# A minibinder against a DUF3850 domain

The target was a DUF3850 domain-containing protein from Hyphomicrobiales. Its site spanned several strands and the neighbouring helices and loops, mixing basic side chains with aromatic and aliphatic ones. Every structure and outcome here was computed, and no affinity was measured.

Target sequence: MERLTSANSQKSSAHSRGEEPRQPLVHRVKSWPHLFEATLSGAKTHDMRRATDRDYQVGDILCLEEFEPGSGAYTGRELKLRITYVTSAEFPCALSGEGLSEGYCILSIKPVASDN

Starting binder: MILTKSLPILDDSDNFHVKAVKKYEFGDLDIFVIEVGGIYFVEIFDRDDGDDDDLALAADPVYSKEELKEFLKKFFKEKYDIDIEFEFEVKSQ

Predicted starting complex, target first:
């Protein structure tokens, strides 16, 4: 019965169900040491990723885990950042019409907590 | 090393968006040139590499069109032993 009452509810329910905020996630991803350092210093305020298996959303935490590709090991440092904007094929910036159409996103990021 | 240049980027805006993105395809590589906070970044991905936790082959800042072209020339020379030149139009703002 309630499943069938949703023609009018669908307009409202799509707003309330399809757009309910999910709880923020923590995404742990590798970061090369020099890029980790650039993010730590504030020189790099974005992080571009493939989004094949991840659902990055505004408000999520991006946790960079510093990773040394030559040794194949994590260094032990990590850095947590809040995602403040997601640029993607669905919400593009000024690509030449096609740039982010296939599973890439650019995450705008800001340090978490007291900015250090 | 070109990567030693540093600039204060993060300022005060919570709405910091990527301003300019260009994509170039070269074989299996996707090469993106983006501008964030007045700094250009070159981001290079292998389109067929889906298993490295989204890690880019390069994601480095460059501070001029000259440095960008030198970075790409060096990247292709070191990775593939290819002499190649690029011209990017990365900034209109």
């Amino acid at each position: 019965m309630e499943r069938l009452t949703s023609a009018n509810s669908q307009k409202s329910s799509a707003h309330s169900r399809g757009e309910e905020p999910r709880q923020p996630l923590v995404h742990r991803v590798k970061s090369w040491p020099h890029l980790f350092e650039a993010t730590l210093s504030g020189a790099k305020t974005h992080d571009m990723r493939r989004a094949t298996d991840r659902d990055y959303q505004v408000g999520d935490i991006l946790c960079l885990e510093e990773f040394e590709p030559g040794s194949g090991a994590y260094t032990g440092r990590e850095l947590k950042l809040r995602i403040t904007y997601v640029t993607s094929a669905e919400f593009p910036c000024a690509l030449s019409g096609e740039g982010l159409s296939e599973g890439y996103c650019i995450l705008s990021i800001k340090p978490v907590a007291s900015d250090n | 090393m070109i990567l030693t240049k540093s600039l204060p980027i993060l300022d005060d805006s919570d709405n910091f968006h990527v301003k300019a993105v260009k994509k170039y395809e070269f074989g299996d590589l996707d090469i993106f040139v983006i501008e964030v906070g007045g700094i250009y970044f070159v981001e290079i991905f292998d389109r067929d590499d889906g298993d490295d936790d989204d890690l880019a082959l390069a994601a480095d800042p460059v501070y001029s069109k000259e440095e960008l072209k030198e970075f790409l020339k060096k990247f292709f020379k070191e990775k593939y032993d290819i002499d190649i030149e690029f011209e990017f139009e990365v900034k209109s703002q």

Each candidate was made from the best design so far, its parent, and compared with it. All replacements were in the binder.

## The second strand and its surroundings

The first candidate combined L10K, V36Q and L57V. Leu10 had no steady contact, Val36 lay against target His46, and Leu57 grazed target Trp32. It ranked higher and became the parent. Gln36 still packed on target His46, reached Lys44, and hydrogen-bonded to Thr45 and His46, while the other two made only glancing contacts. The amide was a plausible source of the gain, although all three changed together.

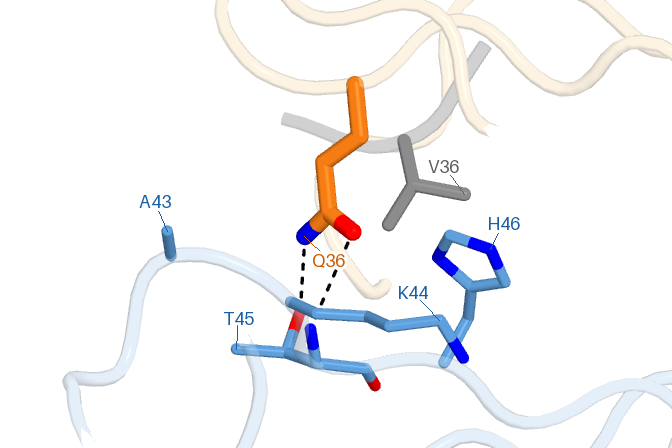
V36Q beside target Ala43, Lys44, Thr45 and His46, with the old side chain gray, the new one orange and the target blue. The close-ups each come from a single predicted structure, whose polar contacts are dashed; a bond that most other predictions lack is treated as absent in the text.

Next came D30S, E43Q and L55A. Asp30 had hydrogen-bonded to target Tyr104, Glu43 had rested on target Leu35, and Leu55 on target Lys30, Trp32 and Phe67. This candidate scored below the parent. All three new residues merely brushed the target, so lost packing, the lost hydrogen bond or both could have been responsible.

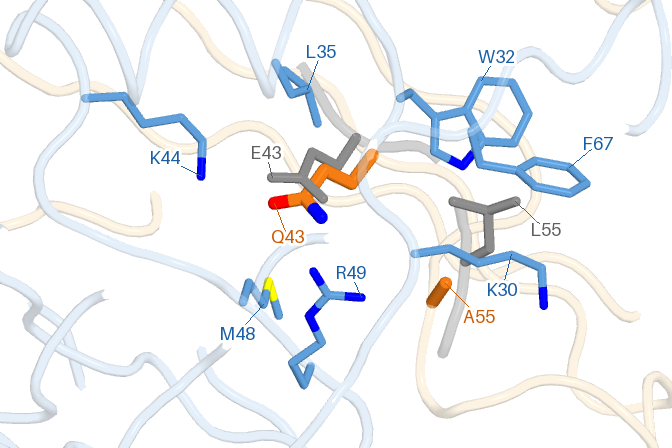
L55A and E43Q, with target Lys30, Trp32, Leu35 and Met48 among the residues drawn.

K22A shortened a first-strand lysine that had no steady target contact. The ranking hardly moved. Alanine made no contact either, which suggested that this side chain mattered little to the interface.

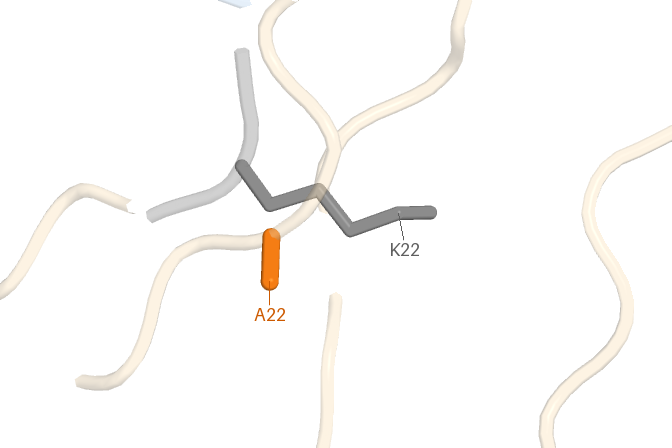
K22A, with no target residue near enough to draw.

Q36T replaced the glutamine that hydrogen-bonded to target Thr45 and His46. The result was expected to be a weaker binder. Threonine kept the packing on His46 but none of those bonds. Polarity alone was apparently insufficient: the position seemed to need glutamine's reach.

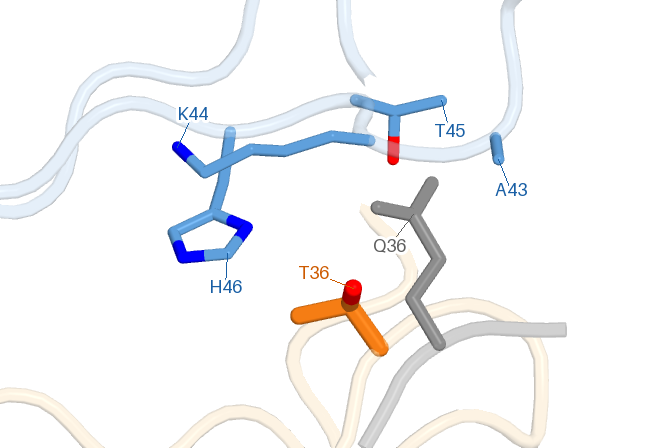
Q36T next to target Lys44, Thr45 and His46.

The same glutamine changed again in S6P, Q36F and D81G. Ser6 had skimmed target Glu98, and Asp81 had no steady partner. The trio ranked lower. Phe36 packed against target Thr45, His46, Ile106 and Ser108, while Pro6 and Gly81 made no steady contact. Broader packing may not have repaid the missing hydrogen bonds, though the other replacements could also have hurt.

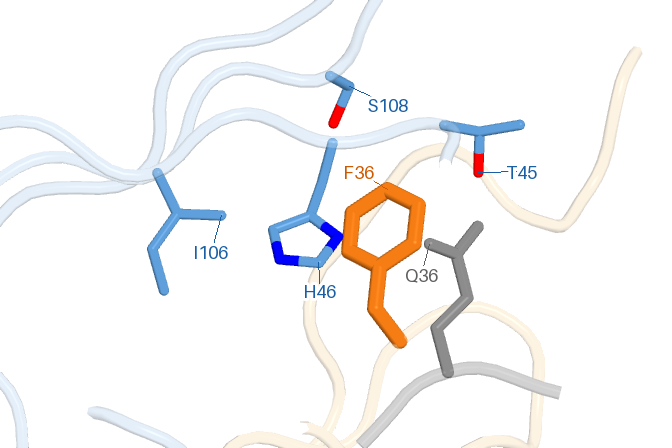
Q36F near target Thr45, His46, Ile106 and Ser108, with the old binder laid onto the new pose.

## The aromatic residues and the acidic loop

Another candidate carried I9L, F32T and D54L. Ile9 had lightly touched target Leu95, and Phe32 had packed on target Met48 and Tyr104. Binder Asp54 had a salt bridge to target Arg54 and a backbone hydrogen bond to target Arg49. The candidate scored far below the parent, and no reliable pose emerged. Losing the ring or the aspartate could have mattered, but this combination could not separate them.

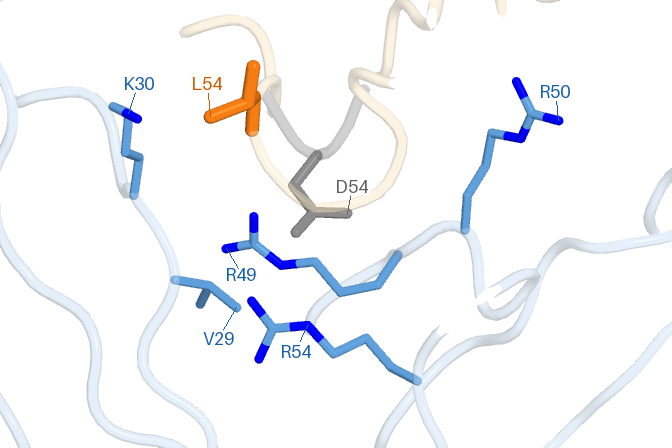
D54L with target Lys30, Arg49, Arg50 and Arg54.

D54L was then tried alone, again removing the aspartate linked to target Arg49 and Arg54. It ranked far lower. Both links vanished, and the leucine settled against target Lys30, Trp32 and Phe67. A bulky, nonpolar side chain probably pulled the loop away from a favorable arrangement.

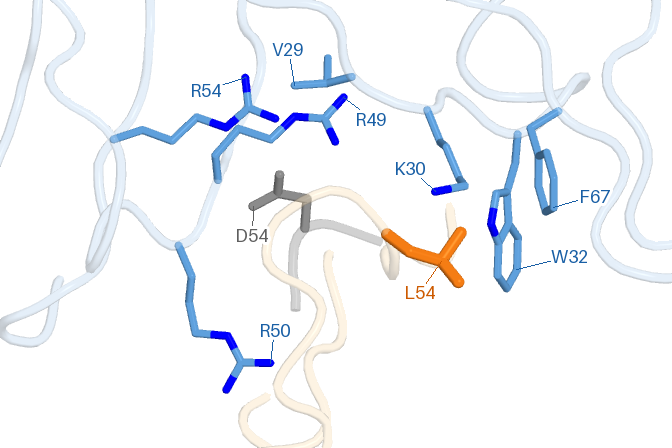
D54L with target Lys30, Trp32, Arg49, Arg54 and Phe67.

L7A, F41M and D46V followed. Leu7 had packed on target Cys93, Phe41 on target Ala38, Lys44 and His46, and Asp46 had just reached target Arg50. The prediction was for a much weaker binder, whose placement was too uncertain to interpret. Lost packing was a possible cause, but no single replacement could be blamed.

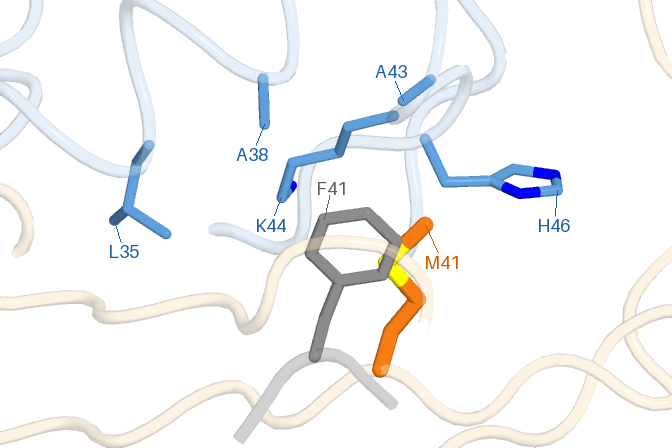
F41M among target Leu35, Ala38, Lys44 and His46.

D54G removed the side chain of the aspartate that paired with target Arg54. This candidate scored above the parent and took its place. Gly54 formed a backbone-to-backbone hydrogen bond with target Arg50, and binder Asp51 gained a salt bridge to target Lys30 and a backbone hydrogen bond to Arg50. So the original salt bridge was dispensable. Glycine's small size and backbone freedom probably let the loop fit in a way that neither aspartate nor leucine allowed.

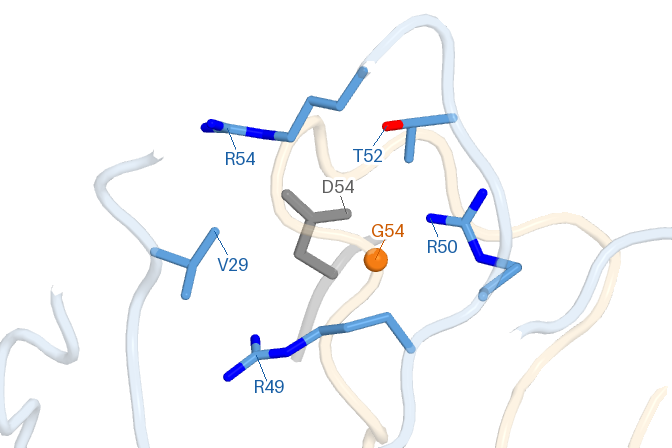
D54G near target Arg49, Arg50, Thr52 and Arg54.

## Around the fourth strand

A56S added a hydroxyl to an alanine whose backbone hydrogen-bonded to target Trp32. It scored about level with the parent, which was kept. Serine preserved that bond and added another to Trp32, but binder Asp52 lost its backbone bond to target Arg54, perhaps cancelling any benefit.

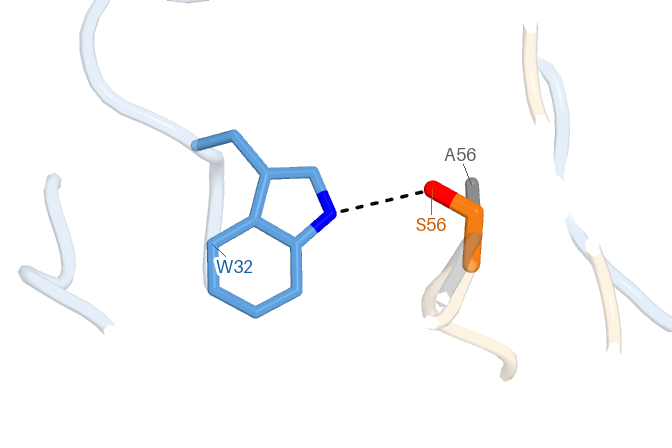
A56S beside target Trp32.

With D60S, the residue changed was an aspartate hydrogen-bonded to target His34. Again the ranking was much the same. Serine only grazed target His34 and Leu35, so that bond seemed to contribute little, perhaps because water could satisfy the same groups.

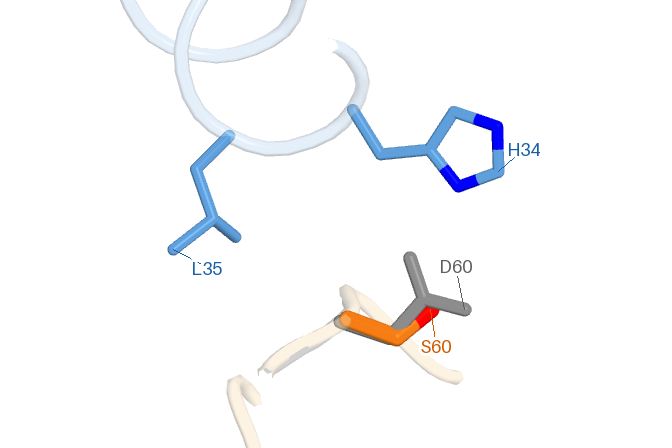
D60S beside target His34 and Leu35.

## Along target Thr45 and His46

D14Y, F16D and F41M came together. Asp14 had no steady contact, Phe16 lay on target Thr45 and Ser108, and Phe41 on target Ala38, Lys44 and His46. The candidate ranked far lower. Neither Tyr14 nor Asp16 held a contact, and Met41 packed on target Leu35 and Lys44, leaving Ala38 and His46. Giving up the rings was a likely cost, though F41M was never tested alone.

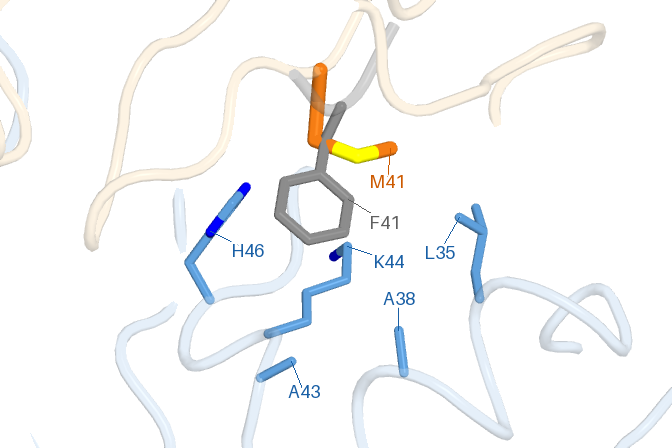
F41M with target Leu35, Ala38, Lys44 and His46.

D14E lengthened that same unengaged aspartate. The score was essentially unchanged. Glutamate came just within reach of target Lys110 without forming a salt bridge, consistent with a peripheral position.

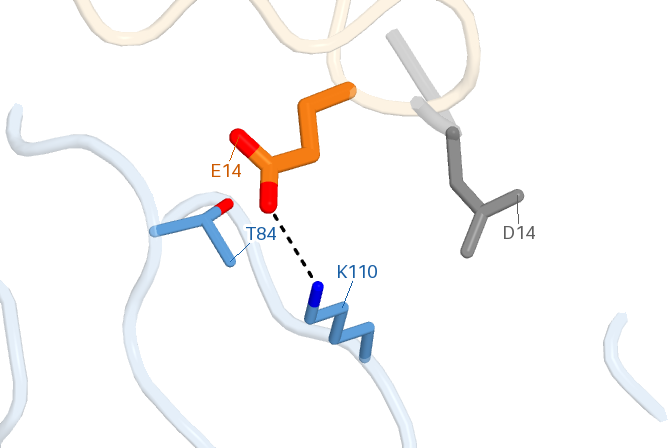
D14E near target Thr84 and Lys110, with the old binder laid onto the new pose.

Then came I34L, G37L and D52P. Ile34 had packed on target His46 and Met48, Gly37 had no steady contact, and Asp52 bonded through its backbone to target Arg54. The candidate ranked alongside the parent. Leu34 retained Met48, Leu37 brushed target Ala43, and Pro52 kept the backbone bond. Enough of the original contact apparently survived.

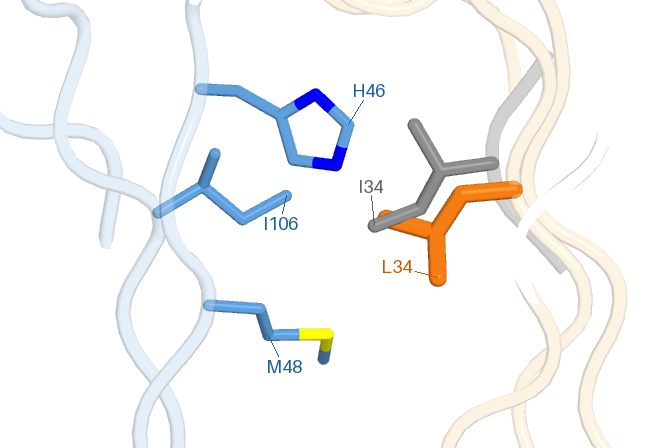
I34L with target His46, Met48 and Ile106.

In L3H, V18G and A58S, the outgoing Leu3 had packed on target Glu98, Val18 on target His46, and Ala58 had skimmed target Trp32. This design was expected to be a much weaker binder. His3 lost its contact and Gly18 scarcely met the target, although Ser58 gained a backbone hydrogen bond to target His34. The acidic loop also lost contacts, so the damage may have spread beyond the replaced residues.

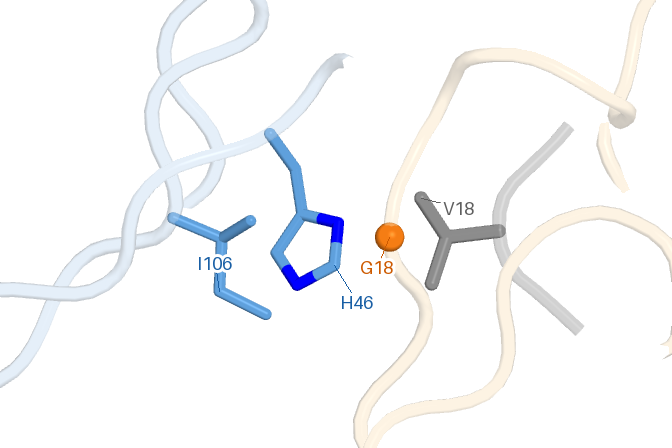
V18G beside target His46 and Ile106.

## Around target Arg50

F45L replaced a third-strand ring that packed on target Met48, Arg49, Arg50 and Tyr104. It scored far below the parent and yielded no dependable pose. Leucine is also hydrophobic, so the broad, flat face of phenylalanine was probably what this patch needed.

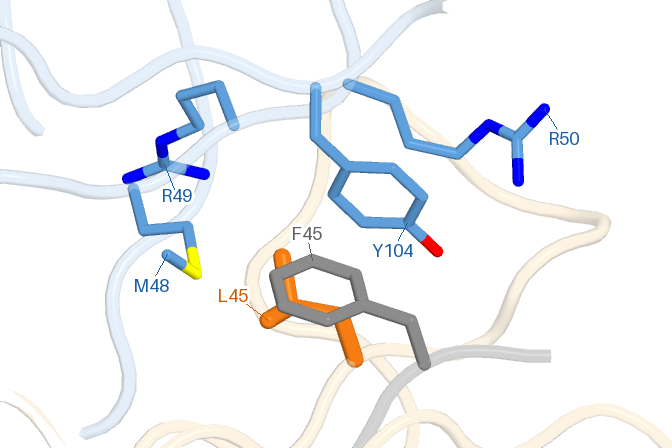
F45L among target Met48, Arg49, Arg50 and Tyr104.

D49N neutralized an aspartate with a backbone hydrogen bond to target Arg50. It ranked about the same as the parent. Asparagine only grazed Arg50, and binder Asp51 and Asp52 lost backbone bonds as well. The contacts did not explain why this cost so little.

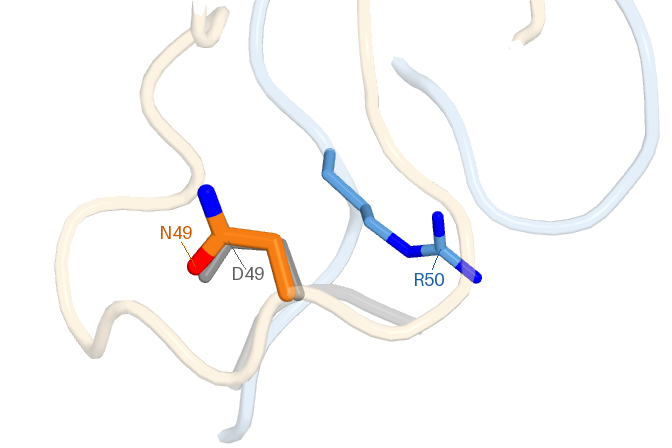
D49N beside target Arg50.

## What this target wants

The best design was the candidate that introduced D54G, carrying L10K, V36Q and L57V with it. It ranked far higher than the start, with a confidently predicted interface.

Final binder: MILTKSLPIKDDSDNFHVKAVKKYEFGDLDIFVIEQGGIYFVEIFDRDDGDDDGLAVAADPVYSKEELKEFLKKFFKEKYDIDIEFEFEVKSQ

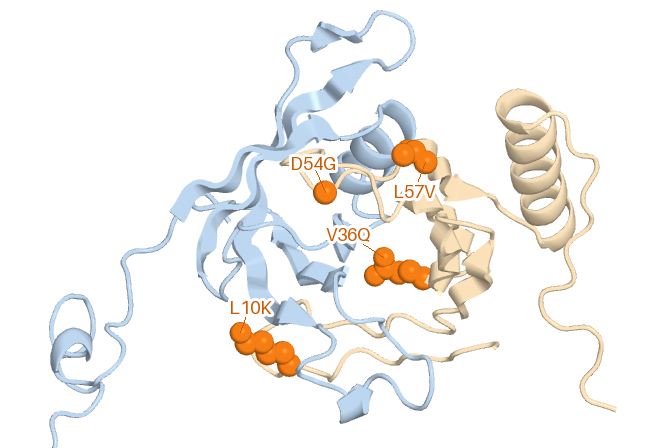
The final complex, with the target pale blue, the binder pale orange and side chains that differ from the start as orange spheres.

The predictions favored an aromatic ring at binder position 45, against target Met48, Arg49, Arg50 and Tyr104, and a long polar side chain, glutamine, at 36 to bond with target Thr45 and His46. At binder position 54 they favored glycine, with its backbone meeting target Arg50 and the nearby aspartates pairing with target Lys30 and Arg54.

They also supported keeping the binder's nonpolar Phe16, Val18, Phe32, Phe41 and Leu55, though that evidence came only from combined replacements. Binder positions 14, 22, 49, 56 and 60 tolerated the changes tried. The clearest things to avoid were leucine at 45 or 54 and a shorter side chain, such as threonine, at 36.